# Substitutions in a minibinder against phosphopantetheine adenylyltransferase

The target is phosphopantetheine adenylyltransferase from Alkaliphilus metalliredigens, an enzyme of coenzyme A biosynthesis.

Target sequence: MKVGIYPGSFDPITNGHIDIIKRASEIYDRVIVSVMQNPNKNPMFTLGERVALIEQIIQPYSNIEVDCFSGLLIDYAREKGAKVIIKGLRAVSDFEYELQMALMNRKLCPEVETVFLMTNSQYSYLSSSLVKEVAKFKGDVSEFVPEIVLQAMSKKS

Starting binder, 94 residues: MSFKELLKKAADLLEKIVEEGGDIEDIYEYENTKQQIYKIVEEDEEGNEERQELVRQLLEAKVLMLKAIAEGGDKELIKQFLKKIMEAFEKLNN

The two are predicted to dock like this:
Amino acid sequence: MKVGIYPGSFDPITNGHIDIIKRASEIYDRVIVSVMQNPNKNPMFTLGERVALIEQIIQPYSNIEVDCFSGLLIDYAREKGAKVIIKGLRAVSDFEYELQMALMNRKLCPEVETVFLMTNSQYSYLSSSLVKEVAKFKGDVSEFVPEIVLQAMSKKS
Amino acid sequence: MSFKELLKKAADLLEKIVEEGGDIEDIYEYENTKQQIYKIVEEDEEGNEERQELVRQLLEAKVLMLKAIAEGGDKELIKQFLKKIMEAFEKLNN
């Protein structure tokens, strides 16, 4: 059984993340969208809110589940029995950094492989940070996130 | 640097990236300039909507630039939008 984990903060989940989740669901028997509890000095959404939003988004997929974790990604991957860490790529500079991280993770845990998936080109610029940046100044983010996320963002002040 | 000087620097950097393809130093300089702008706006009182609107427009220009890089886009539209930002900017007294 091919089990992949897709880790991230997902604060918020974006249409780019959803594109990667969709692509991963077509490749792997099981995909675990794994929300990191890593501290953020100014998170937009609580861990519970992020998990709940993802649960609603993944409802159409029979082979996708959401989970949360804290601590080292490699320890979490071993605990879940996952052999693959899924990463999305957006730009060349992201690739060099992500490659360095993947090589380090392989040294720490040789049984876990990092696999990179390319987003649709229309989402290659899209990140949670960009979404939050635009929303901070009351810009229109409706094309960047699904409707349920847009509604949840509108309730934050 | 003043808000006016920072905004002009940020807009000039975006225009340079659109025209010439930015190198990594241009991107870092833009991000650093942007953070200084955000700091000024965050320290402003709630009455400075004009500054916030100009920042919103600058962000929209950035999004247009990113879309053009990702999907192919109209450089002239981005430059026209940046020019409008600079025209509104010239009306500021800061």

The site spans helices and loops between the target's Ser121 and Phe144, mixing aromatic and charged side chains. The binder meets it with helices 2 and 3.

All structures and binding effects described here are computed, not measured. Each variant is compared with the parent, the best design up to that point.

## 1. L59F/V63L

The L59F/V63L substitutions are predicted to reduce affinity sharply. In the parent's helix 3, Leu59 lies against the target's Glu133 and Phe137, and Val63 against its Phe144. Both replacements are larger and may crowd the interface, but the variant cannot be docked reliably, so the cause is uncertain.

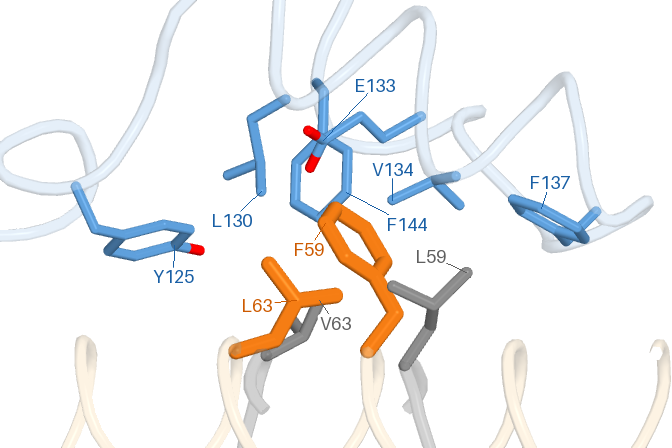
L59F/V63L near the target's Glu133, Phe137 and Phe144, with old side chains gray, new ones orange and target residues blue. In every panel, a dashed line is a polar contact in that particular model; the description keeps to bonds found in a majority of the models.

## 2. K34V/V55I/V63A

K34V/V55I/V63A likely disfavors complex formation strongly. Valine cannot make Lys34's salt bridge to the target's Glu133, isoleucine adds bulk where Val55 meets the target's Phe137, and alanine offers less surface to its Phe144. No dependable binding arrangement emerges, and any of these changes could be responsible.

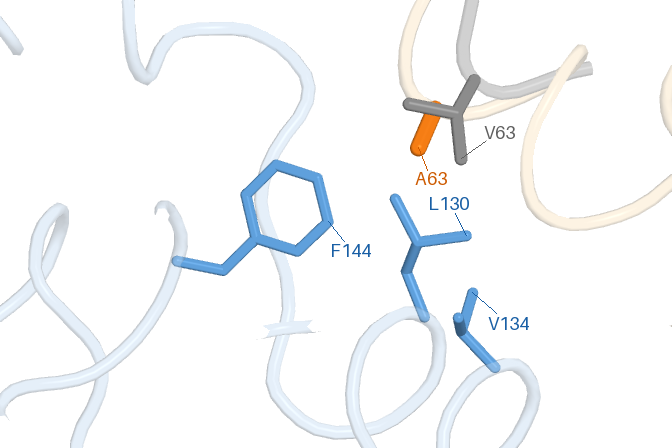
V63A beside the target's Leu130, Val134 and Phe144.

## 3. Y38F/R56E/A70V

Under Y38F/R56E/A70V, predicted affinity moves far downward. Phenylalanine lacks the hydroxyl that hydrogen-bonds Tyr38 to the target's Glu133. Glutamate reverses the charge of Arg56 and cannot donate its hydrogen bond to the target's Phe137 backbone. Ala70 only grazes the target's Ser121, Ser124 and Tyr125; with the variant's placement uncertain, valine's effect there is unknown.

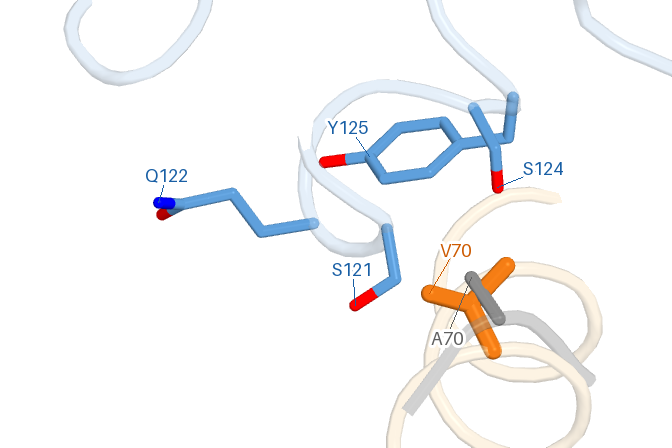
A70V, overlaid on the parent's pose, near the target's Ser121, Gln122, Ser124 and Tyr125.

## 4. Y38A/R56K

Y38A/R56K is classified by prediction as strongly affinity-reducing. Alanine removes the helix 2 ring that rests on the target's Glu133 and Phe137. Lysine keeps Arg56's charge but loses the broad guanidinium group near the target's Phe137, Lys138 and Gly139. No convincing complex forms in the model, and the two effects cannot be separated.

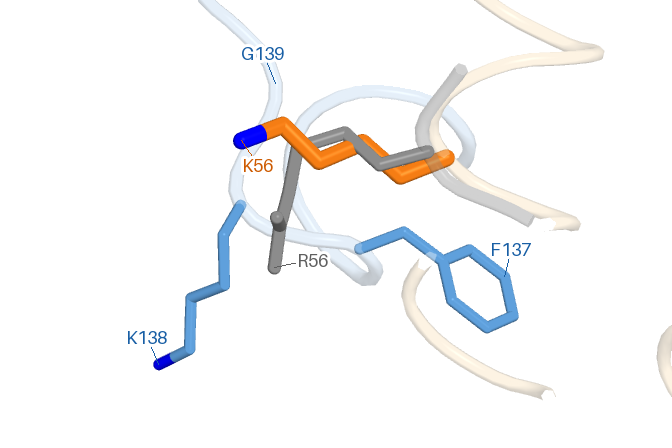
R56K beside the target's Phe137, Lys138 and Gly139.

## 5. R51Y/K62Y

Predicted affinity after R51Y/K62Y is improved. In helix 3, Lys62 forms a salt bridge with the target's Glu133, whereas Tyr62 leans on its Leu130. The binder's Lys34 and Leu59 also lose their packing against Glu133.

Covering a hydrophobic side chain with a ring plausibly outweighs these losses. Position 51 makes no consistent contact either way, though an indirect contribution remains possible. This variant becomes the parent.

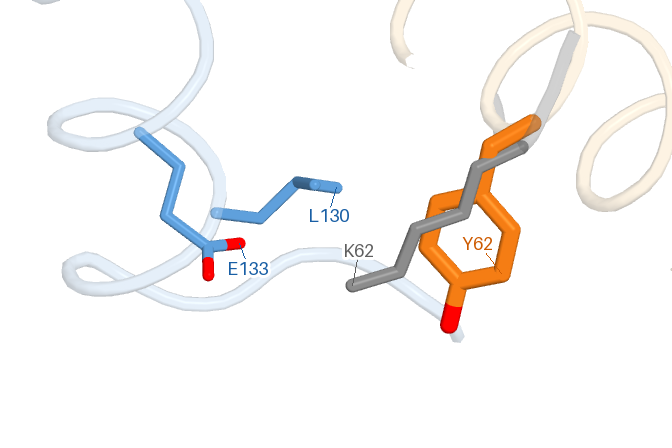
K62Y beside the target's Leu130 and Glu133.

## 6. Y28R/K83N

Judged against the parent, the Y28R/K83N variant's modelled hold is neither appreciably firmer nor looser. Neither position, in helices 2 and 4 respectively, engages the target before or after. The binder's Val41 slips off the target's Phe137 at no evident cost. The parent is retained.

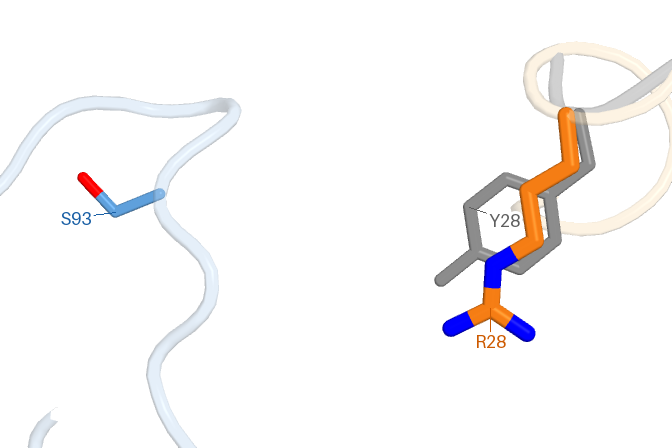
Y28R with the target's Ser93.

## 7. Y38D/E42Q

The Y38D/E42Q substitutions greatly reduce computed affinity. Aspartate removes Tyr38's ring from the target's Phe137 and would bring negative charge near its Glu133. Glutamine lacks the charge for Glu42's salt bridge to the target's Lys136. Both changes look electrostatically unfavorable, although there is no trustworthy complex to confirm this.

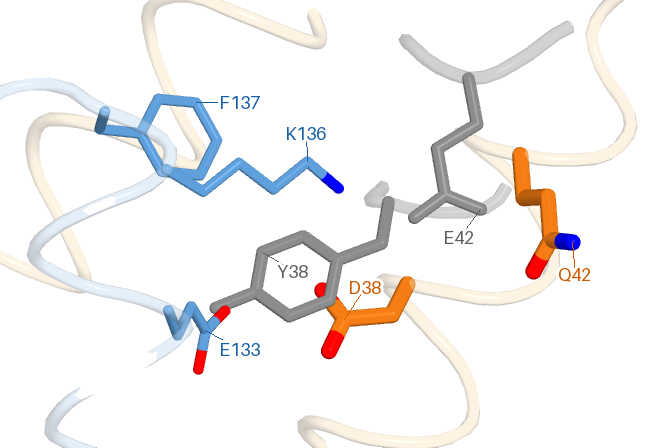
Y38D/E42Q near the target's Glu133, Lys136 and Phe137.

## 8. Q35N/Q52L

Q35N/Q52L likely disfavors complex formation. In helix 2, the shorter Asn35 loses Gln35's glancing contact with the target's Glu133. In helix 3, Leu52 settles against the target's Phe137, which Gln52 only brushes, while the binder's Lys34 and Leu59 regain packing against Glu133. These mostly added contacts do not explain the decline, and the parent stays.

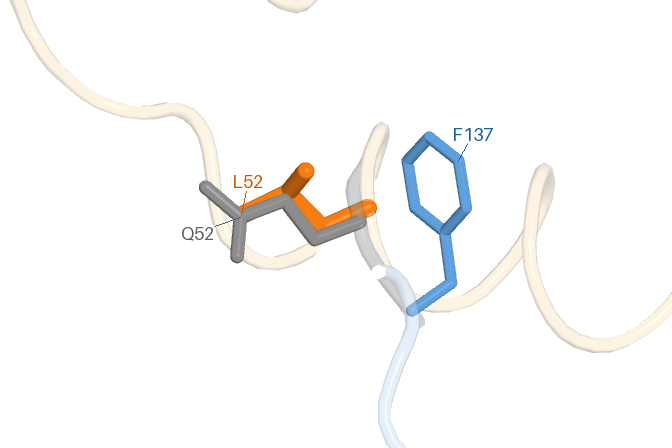
Q52L beside the target's Phe137.

## 9. L66F/K67R/E71Y

Under L66F/K67R/E71Y, expected affinity falls steeply. The parent's Leu66 and Lys67 lie against the target's Tyr125, Lys67 pairs with its Glu143, and Glu71 touches its Gln122. Arginine preserves the positive charge, but all three replacements are bulkier and may fit this end of helix 3 poorly. The binding geometry is unresolved.

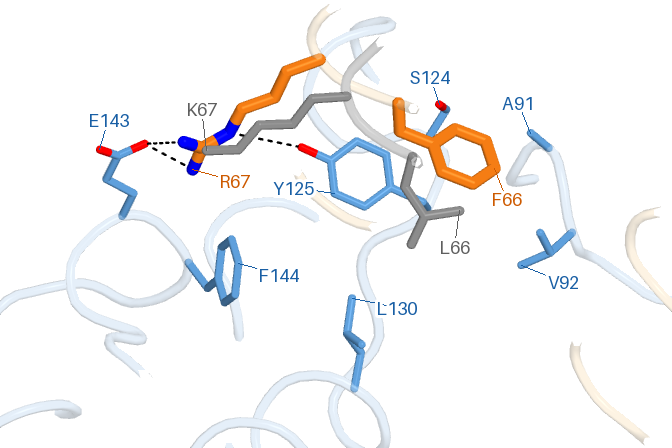
L66F/K67R near the target's Tyr125, Leu130, Glu143 and Phe144.

## 10. Q52K/A88F

The prediction classes Q52K/A88F as affinity-enhancing. Lys52 only skims the target's Phe137, as glutamine does, and position 88 in helix 4 stays out of contact. The binder's Leu59 regains the target's Glu133, while packing is lost between Val41 and Phe137, Glu42 and Lys136, and Glu71 and Gln122 (binder first in each pair).

The contacts offer no clear reason for the gain. Both substitutions are carried forward.

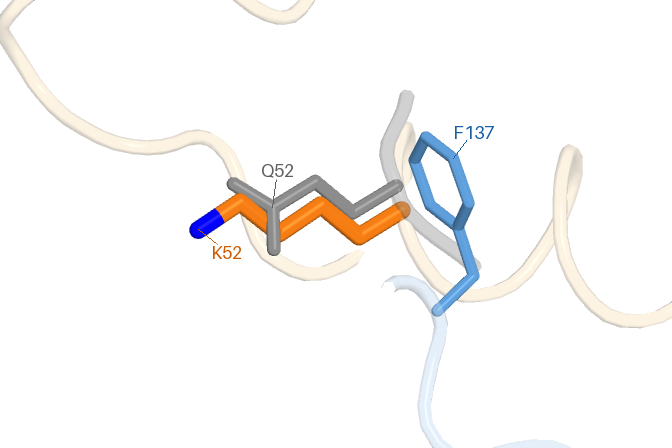
Q52K beside the target's Phe137.

## 11. A68V/F81Y

Computed affinity after A68V/F81Y is greatly reduced. Neither position 68 in helix 3 nor 81 in helix 4 has a lasting target contact, and the binder's Glu71 even recovers packing against the target's Gln122. The interface does not account for the loss. A branched valine or an added hydroxyl might instead disturb the binder's own fold.

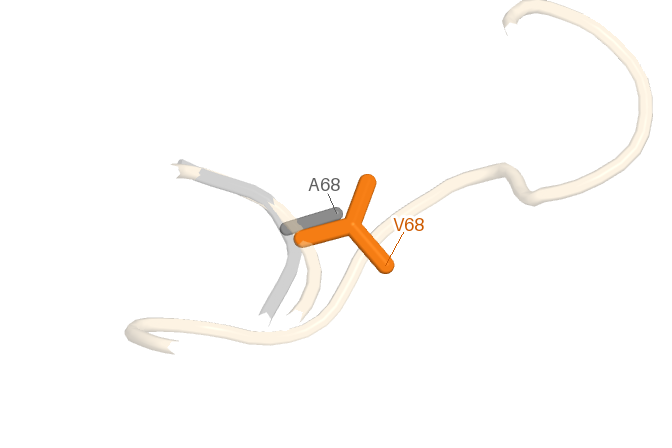
A68V, with no target residue close enough to draw.

## 12. L66F/K67M

Against the parent, the L66F/K67M variant's predicted hold is much looser. Methionine keeps a long chain for the target's Tyr125 but cannot make Lys67's salt bridge to its Glu143. The model finds no reliable docking. Phe66, shared with variant 9, may be too bulky beside Tyr125, but it is never tested alone.

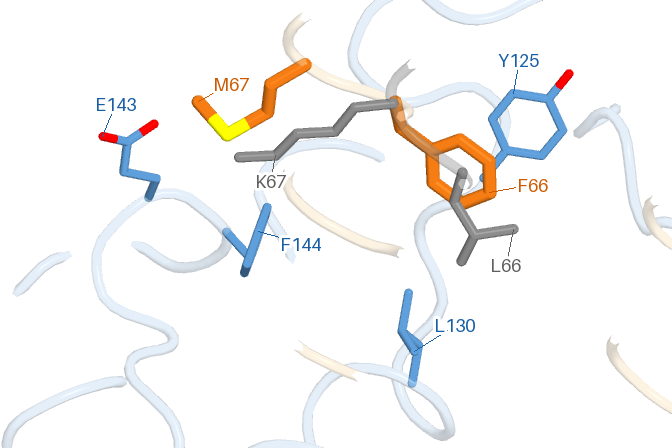
L66F/K67M near the target's Tyr125, Leu130, Glu143 and Phe144.

## 13. G47N/N48Q/Q80K

The G47N/N48Q/Q80K substitutions enhance predicted affinity. Position 47 lies in a loop, 48 at the start of helix 3 and 80 in helix 4, all without persistent target contacts before or after. The binder's Lys52 now rests against the target's Phe137. A subtle shift of helix 3 could be involved, though similar contact from Leu52 accompanies a decline in variant 8. This variant becomes the parent.

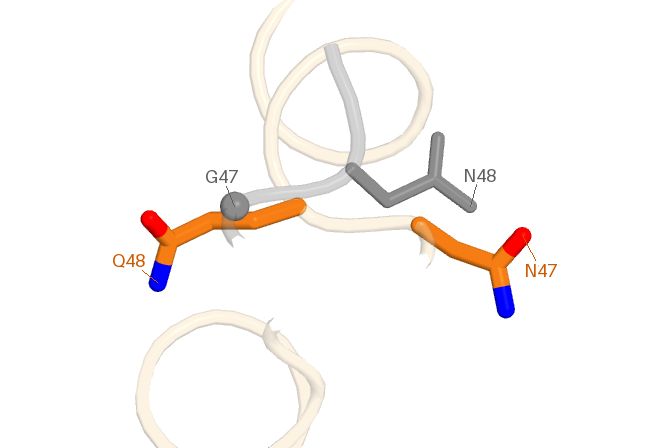
G47N/N48Q, with the old binder overlaid on the new pose and no target residue close enough to draw.

## 14. R56K/L59Y/E71L

R56K/L59Y/E71L likely weighs heavily against complex formation. Lysine shortens Arg56's reach along the target's Phe137, Lys138 and Gly139. Tyrosine adds bulk where Leu59 meets the target's Glu133 and Phe137, and leucine cannot keep the hydrogen bond Glu71 now makes to its Gln122 backbone. Without a well-defined complex, no single cause stands out.

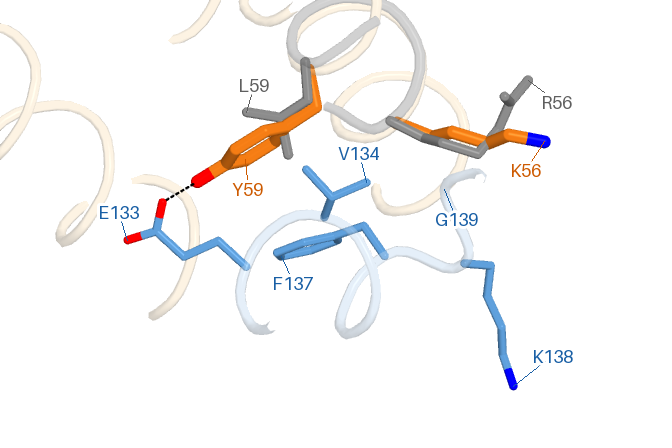
R56K/L59Y near the target's Glu133, Val134, Phe137, Lys138 and Gly139.

## 15. Y38L/K52F/L59A

Under Y38L/K52F/L59A, modelled affinity drops sharply. All three parent residues touch the target's Phe137. Leucine gives up Tyr38's ring and its hydrogen bond to the target's Glu133, alanine removes most of Leu59's surface, and phenylalanine replaces the flexible, charged Lys52. The variant has no secure placement, plausibly because the fit around Phe137 is disrupted.

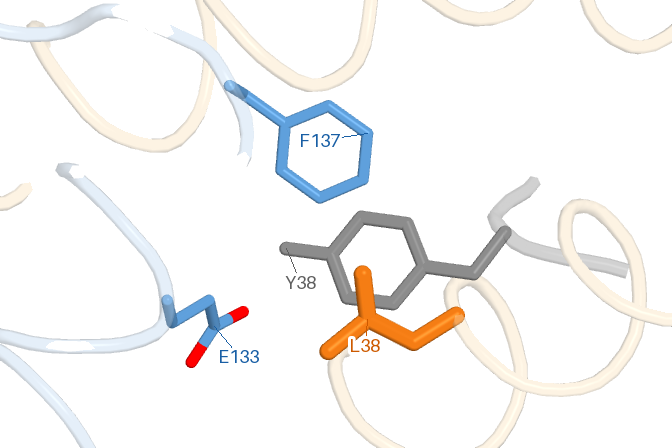
Y38L beside the target's Glu133 and Phe137.

## The resulting design

The best design is variant 13, which carries G47N/N48Q/R51Y/Q52K/K62Y/Q80K/A88F. It is predicted to bind far better than the starting binder, with a confidently modelled interface.

Final sequence: MSFKELLKKAADLLEKIVEEGGDIEDIYEYENTKQQIYKIVEEDEENQEEYKELVRQLLEAYVLMLKAIAEGGDKELIKKFLKKIMEFFEKLNN

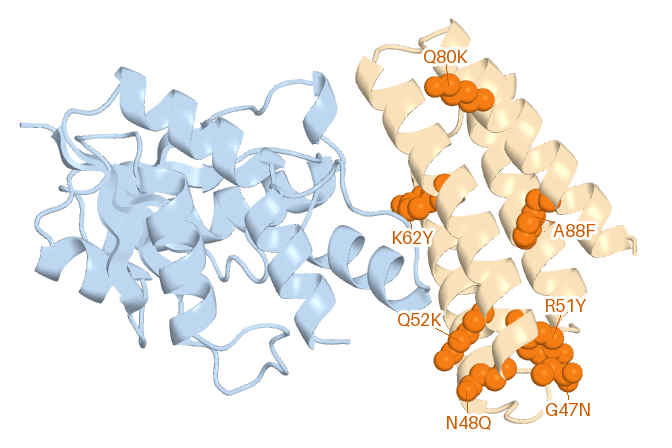
The whole final complex, with the target pale blue, the binder pale orange and side chains that differ from the start as orange spheres.

## What the target wants

The predictions favor surrounding the target's Phe137 with the binder's Tyr38, Val55, Leu59 and the long chains of Lys52 and Arg56. They also favor complementary charges: binder Lys34 for Glu133, Glu42 for Lys136 and Lys67 for Glu143. The hydroxyl of Tyr38 gives Glu133 a further partner.

Along helix 3, the preferred design puts an aromatic Tyr62 on the target's Leu130, even at the cost of a salt bridge. It keeps the moderately sized aliphatic Val63 and Leu66 against Phe144 and Tyr125, and the polar Glu71 by the Gln122 backbone.

The predictions argue against replacing Tyr38 or Arg56, resizing Leu59 or Val63, placing phenylalanine at 66, or removing the salt bridges from positions 34, 42 and 67. These cautions all rest on combined substitutions, so individual effects remain inferences. Positions away from the interface also deserve care, since changes there accompany both a predicted gain and a large predicted loss.